# Reviewing an antibody Fv against GroES

The starting design was an antibody Fv set against surface loops and neighbouring strands of the co-chaperonin GroES from Thermosipho melanesiensis.

Target: MKVRPLGARLLIKPIQEEKRTEGGIVLPDTAKEKPMKAEVVAVGNLEDSDVDIVVGDKVIFSKYSGTEIKIEDDDYIIIDVEDILAKIED

Starting design: VH: EVKLQQSGAELVKPGASVKLSCTASGFPITKTLIHWVKQRPGQGLEWIGRINNKRRSTKYDPKFQGKATITVDMYSNIAYLRLTSLTSEDTAVYYCGRLDLSKGEDLWGAGTTVTVSS VL: DIELTQSPSSVPVTLGESVSISCRSSTSLVDEGGNSPLYWFLQRPGQSPQLLIYYASFRASGVSDRFSGSGSGTDFTLRISRVEAGDFGVYYCLQTVKSPRTFGSGTKLEIK

Backbone model:
């Protein structure tokens, strides 16, 4: 299945960081905060947005923004570019 | 009611400048893009440029660089198109529009007729 | 600049007939999302333009299902079924793949 964002939208994949106790135990999903970092997987049309975001960029997005979707057992978000707060460089 | 109200017809002399207004009613102009489109008598549509009010940036068709300047007064909720060094080629109807085309939405002003004559 | 050539430039149509209007682009119209940002407008005599179709094939809100768009790449078509009196005017295509965005040459739909 291939998602093609329309207009000034992105397909992003949240970056899940496992949190561990001092003993190295991976925390369950119920204890995790909703992620705010993601990788850009697809880009719609940003001609009217005056921003420079490309596929492969890592971004910080507005918490609880966008529409969550599942593609082949992975979680993605379709999000308006205006809900991207920052690019992560390096 | 959501609308764009454009200023009235202009009769101007060659070499002069004119400033056309496009007033937003029913929505704040501050988070929108306003486009300007030219239509010469009996001819098609030409995109002049647009202002992105959220990013405070403009884009122009290169043909209109130096001819047209798009500005906005966020307090008054008015977008402007300034045309300079007018010639007969500038005689046209000028439309403003909030064109959220990727969402299937458009909102147009009624157009302002500019006539350049000696 | 991307050039959009519409054909025919004028077409006389009898009420109730169906008609197709063509828009051909000088280059392939595909944005980074893999979609075609090609739009269709109707400008009725003495009026502002009105959006009919966005992204080649989606109808704008409130637009009759008698209007349908299709095509990809360089060739796009607007089909108007069962033409009504309100459908007469000039139809323009528009691309937003590359700045400057450009309108097509126009197709005048007139009563036969």

All structures and binding effects here were computed, not observed. Numbering is sequential along each chain; binder residues are labelled VH or VL, and unlabelled ones belong to the target.

VH Arg50, Lys54, Arg55 and Lys59, with VL Arg101, formed salt bridges to an acidic patch of Glu47, Asp48, Asp50 and Glu82. CDR-L1 and CDR-L2 lay against Arg4 to Gly7, Val43 and Asn45, hydrogen bonding largely to backbone.

## VL G34A and VL Y55F

With these replacements, the binder was predicted to bind far less readily and could not be placed reliably. VL Gly34 had bonded to Arg4 through its backbone, and VL Tyr55 to the backbone of Gly7. Phenylalanine lacks the hydroxyl for that bond, but neither replacement was isolated.

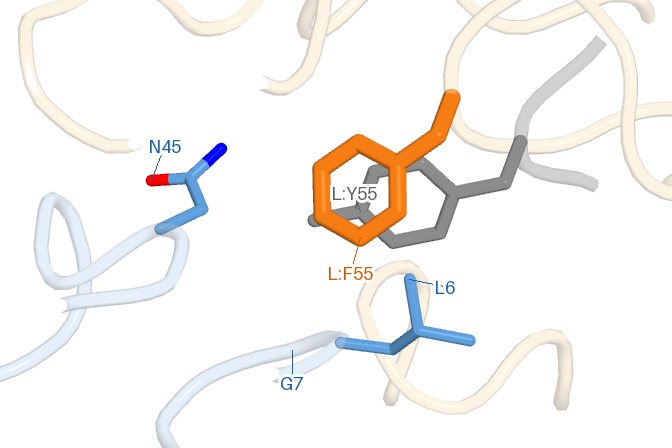
VL Y55F near Leu6, Gly7 and Asn45, with the old side chain gray, the new one orange and target residues blue. Here and below, any dashes link polar atoms that lie close in one sampled model; the discussion ignores those that don't recur across predictions.

## VL G33S and VL R101M

When these were made, predicted recognition deteriorated sharply, leaving no dependable pose. VL Gly33 had bonded backbone to backbone with Val43, where a side chain might crowd the fit. Methionine could not supply the salt bridges of VL Arg101 to Glu47 and Asp48. Either could have mattered.

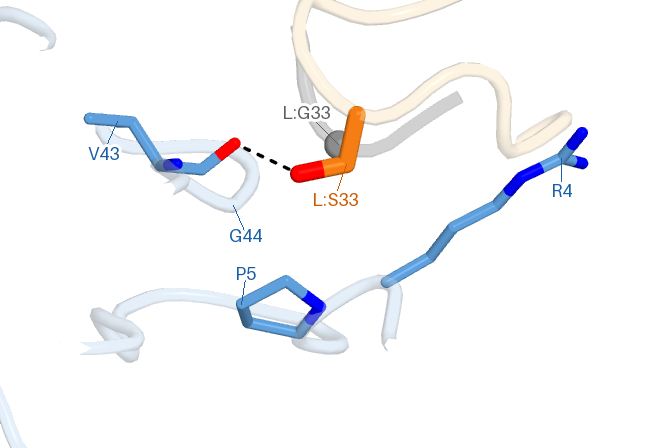
VL G33S with Arg4, Pro5, Val43 and Gly44.

## VH S102D and VL G34A

This variant was expected to associate far less readily than the best design so far, and its placement was uncertain. VH Ser102 in CDR-H3 had only grazed Gly7, so its contacts explained little. VL G34A had now featured in two losses, though never alone.

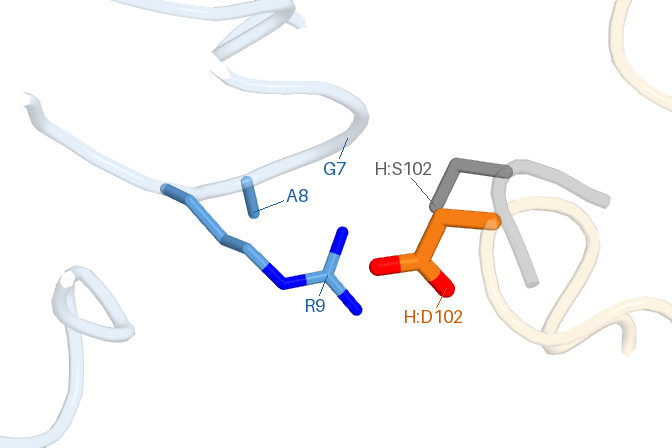
VH S102D with Gly7, Ala8 and Arg9.

## VH K54M and VL D31N

According to the model, this pair likely diminished binding greatly, and no trustworthy pose emerged. Methionine removed the charge that paired VH Lys54 with Glu82, while VL Asp31 had rested against Asn45. The lost salt bridge was a plausible but unproven cause.

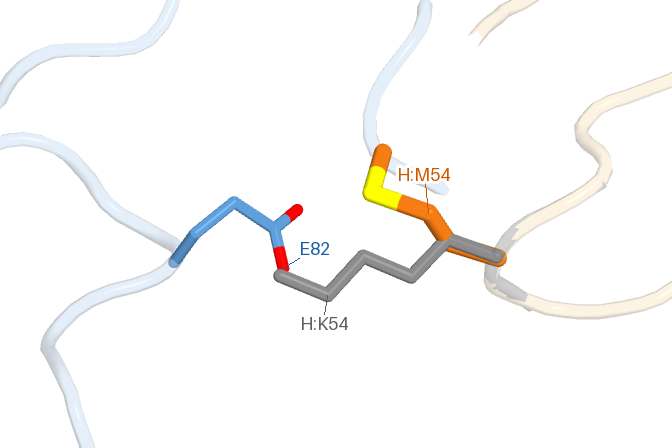
VH K54M near Glu82, with the variant laid onto the earlier design's pose.

## VH L101N

Carrying this replacement, the binder was predicted to bind more readily, and it became the best design so far. Neither side chain touched the target consistently, so the effect was presumably indirect, perhaps through the shape of CDR-H3. VH Lys103 gained a salt bridge to Asp80, while VH Lys54 and VL Gly33 gained hydrogen bonds to the backbones of Glu82 and Gly44, respectively.

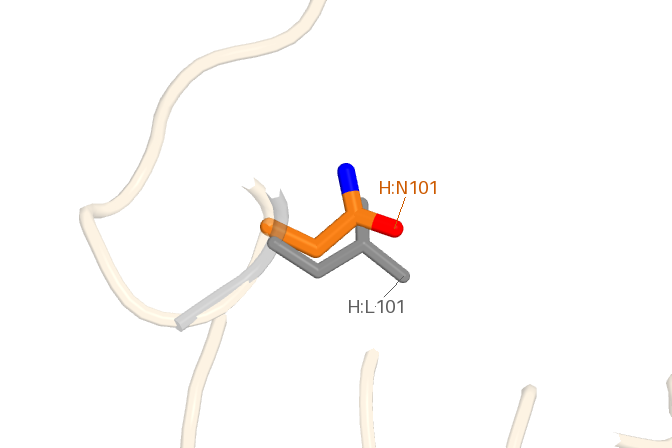
VH L101N, with no target residue near enough to draw.

## VL G33S and VL V97H

Once these were introduced, modelled recognition fell steeply and the pose became unreliable. VL Val97 had only brushed Asn45 and Glu47, whereas VL Gly33 had bonded to Val43 and Gly44. A second loss involving serine there cast suspicion on it, without clearing the histidine.

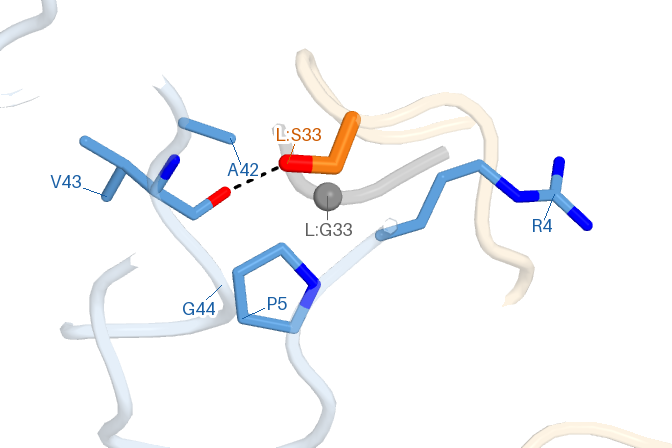
VL G33S with Arg4, Pro5, Ala42, Val43 and Gly44.

## VH R55E and VL T96S

This variant was predicted to associate less readily than the best design so far. VL Ser96 kept the backbone bond to Asn45. VH Glu55 found hydrogen bonds to Ser49 and the Asp50 backbone, but gave up the Glu82 salt bridge and brought negative charge close to Asp50. VH Arg50 also lost Asp48, and VH Asn52 its bond to Asp50. Charge reversal seemed the likelier cause.

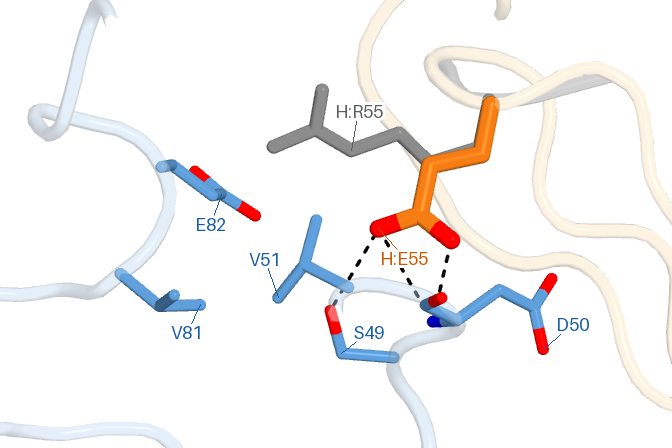
VH R55E with Ser49, Asp50, Val51, Val81 and Glu82.

## VL G34K

By the model's account, this replacement likely had little effect on binding, and it was not kept. Lysine preserved the backbone bond to Arg4 and added contact with that residue. Glycine was therefore not essential in this design, which argued against blaming the earlier VL G34A losses simply on bulk.

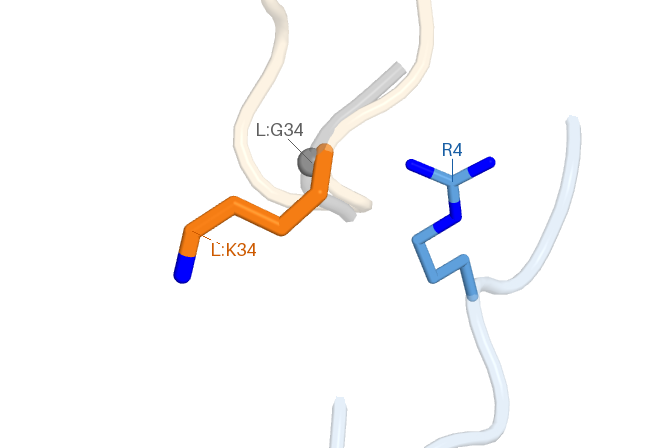
VL G34K beside Arg4.

## VL G33R and VL N35S

With this pair, the binder was expected to bind far less readily, and no position on the target was convincing. Arginine added bulk where VL Gly33 had approached Val43 and Gly44. Serine may have been too short to reproduce the bonds of VL Asn35 to the Arg4 and Pro5 backbone, or its contact with Leu6.

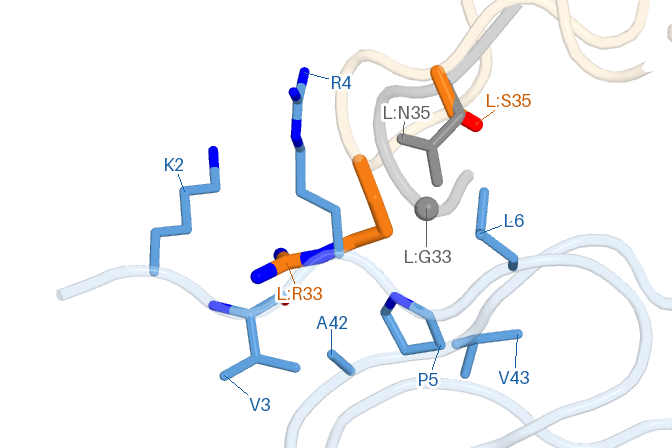
VL G33R and VL N35S with Lys2 to Leu6, Ala42 and Val43, the variant laid onto the earlier design's pose.

## VH R50S and VL Y55A

After these replacements, computed recognition deteriorated severely, with no credible pose. VH Arg50 had formed salt bridges to Asp48 and Asp50 and bonded to the Glu47 backbone; VL Tyr55 had covered Leu6 and Gly7. Truncating both probably undermined both sides of the interface.

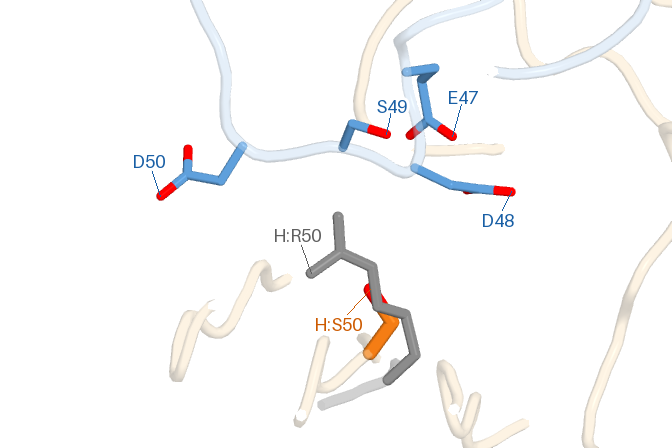
VH R50S with Glu47, Asp48, Ser49 and Asp50.

## VH L33N and VH K54R

This variant was modelled as associating more readily and became the best design so far. VH Leu33 had merely leaned on Asp48, whereas asparagine hydrogen bonded to its backbone, plausibly a better match for this polar loop. VH Arg54 still touched Glu82 but lost the lysine's salt bridge and hydrogen bond, so that bridge appeared dispensable here. VL Asp31 gained a hydrogen bond to Asn45. The replacements' separate shares were unresolved.

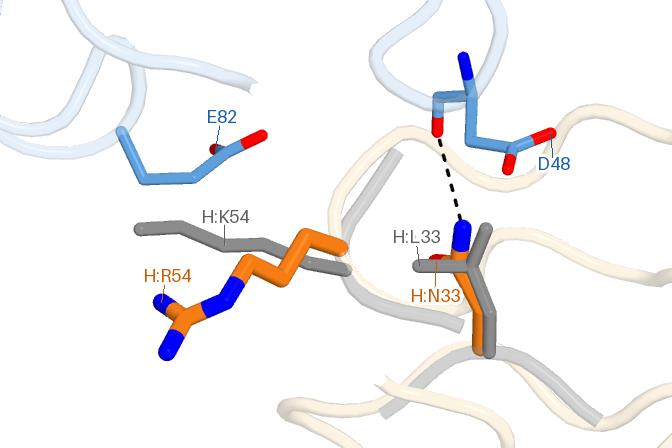
VH K54R and VH L33N with Asp48 and Glu82.

## VL E32Q and VL T96L

The model indicated that this pair likely enhanced binding, and both were carried forward. VL Gln32 lay against Val43 as the glutamate had, but without a negative charge facing an acidic target. VL Leu96 kept the backbone bond to Asn45 and additionally nestled against Glu47 and Asp48. Reduced repulsion, fuller packing or both could have helped.

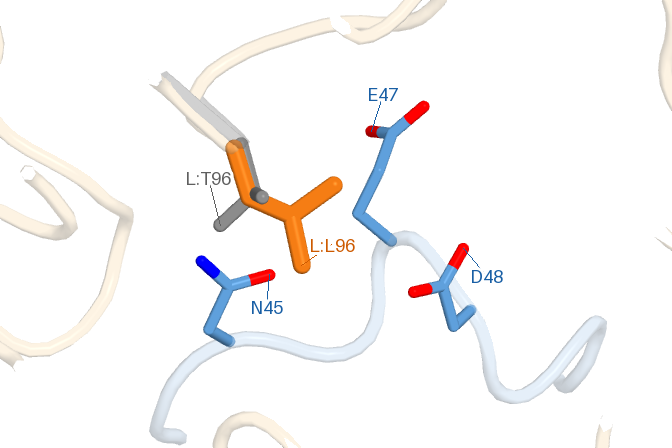
VL T96L with Asn45, Glu47 and Asp48.

## VH S102G and VL F58L

Bearing these replacements, the binder was predicted to bind about as before, and neither was kept. VH Gly102 retained the backbone bond to Arg9 but lost the bond that serine by then made to the Ala8 backbone. VL Leu58 scarcely reached Leu6, which phenylalanine had pressed against. Elsewhere, VH Asn52 gained packing against Asp50 and VL Leu96 lost it against Asp48.

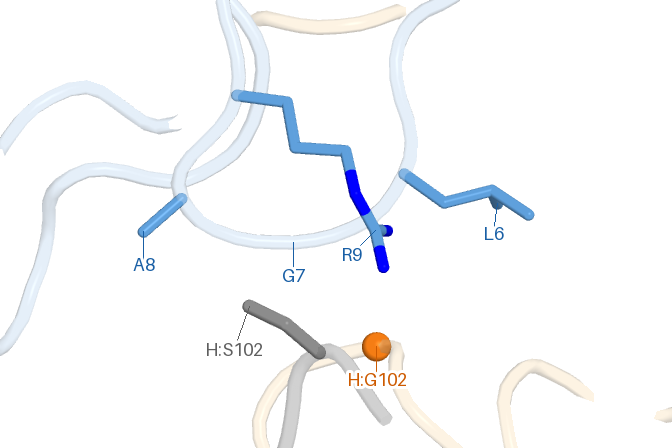
VH S102G with Leu6, Gly7, Ala8 and Arg9.

## VL F58L

When this was made alone, predicted recognition continued essentially unaltered, and phenylalanine stayed. Contact with Leu6 again faded, suggesting that the ring contributed little.

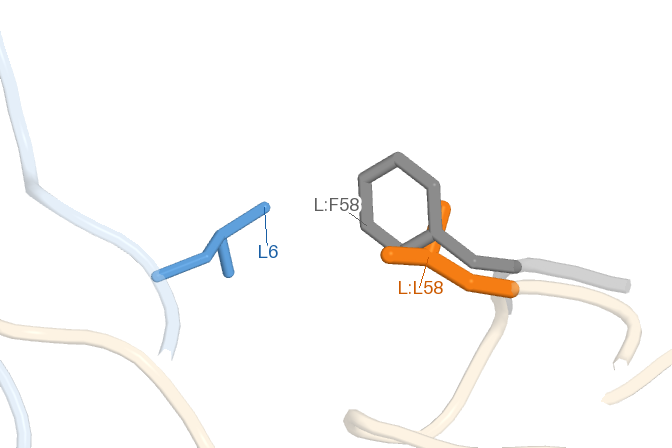
VL F58L beside Leu6.

## VH N33L and VH S102G

This variant was computed to associate far less readily than the best design so far. VH Leu33 traded the Asp48 backbone bond for simple contact, and VH Gly102 again kept only its Arg9 bond. VH Arg54 gained a bond to the Glu82 backbone, but VH Arg50 lost Glu47, VH Arg55 lost Val51, and VL Asp31 lost its Asn45 bond. Since VH S102G had been tolerated earlier, removing the asparagine was the likelier cause, although a combined effect remained possible.

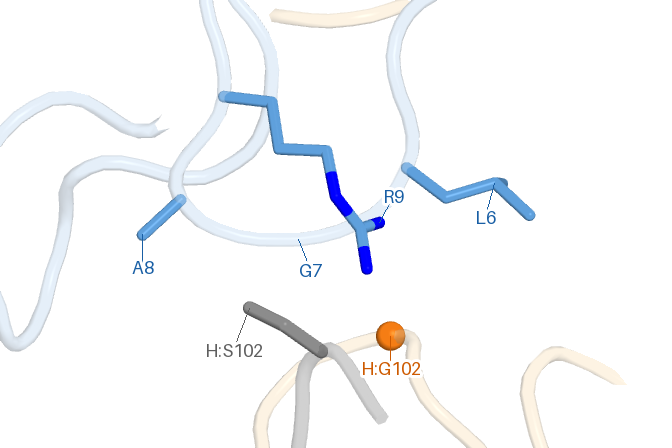
VH S102G with the target segment from Leu6 to Arg9.

## The resulting design

The overall best design combined VH L33N, K54R and L101N with VL E32Q and T96L. It was predicted to bind far better than the start, with moderate confidence in the interface.

Final design: VH: EVKLQQSGAELVKPGASVKLSCTASGFPITKTNIHWVKQRPGQGLEWIGRINNRRRSTKYDPKFQGKATITVDMYSNIAYLRLTSLTSEDTAVYYCGRLDNSKGEDLWGAGTTVTVSS VL: DIELTQSPSSVPVTLGESVSISCRSSTSLVDQGGNSPLYWFLQRPGQSPQLLIYYASFRASGVSDRFSGSGSGTDFTLRISRVEAGDFGVYYCLQLVKSPRTFGSGTKLEIK

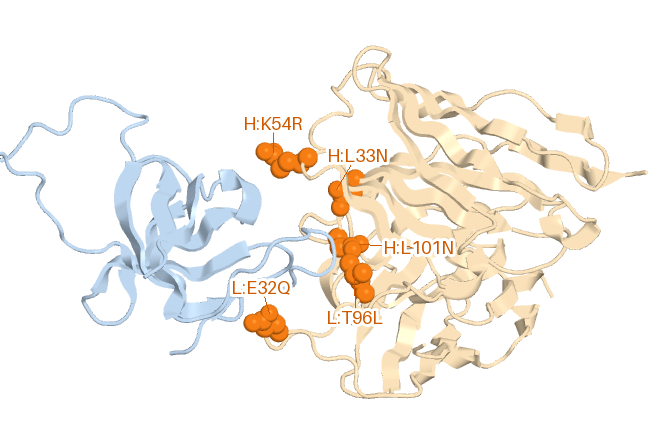
The whole final complex, target pale blue and binder pale orange, with side chains that differ from the start as orange spheres.

## What the target wants

The predictions favored positive side chains facing Glu47, Asp48, Asp50, Asp80 and Glu82, supplied by VH Arg50, Arg55, Lys59 and Lys103 and VL Arg101. They also favored polar partners for exposed target backbone: VH Asn33 and Asn52 at Asp48, and VL Asn35 and Tyr55 along Arg4 to Gly7. VH Asn101 appeared to help indirectly, and VL Gln32 and Leu96 helped as a pair.

VL Gly33 seemed best left alone, since every variant altering it fared far worse, though always alongside another replacement. VL positions 34 and 58 accepted lysine and leucine, respectively. On this largely paired evidence, the predictions disfavored acid near Asp50, removal of positive charge from the acidic patch, and leucine at VH position 33.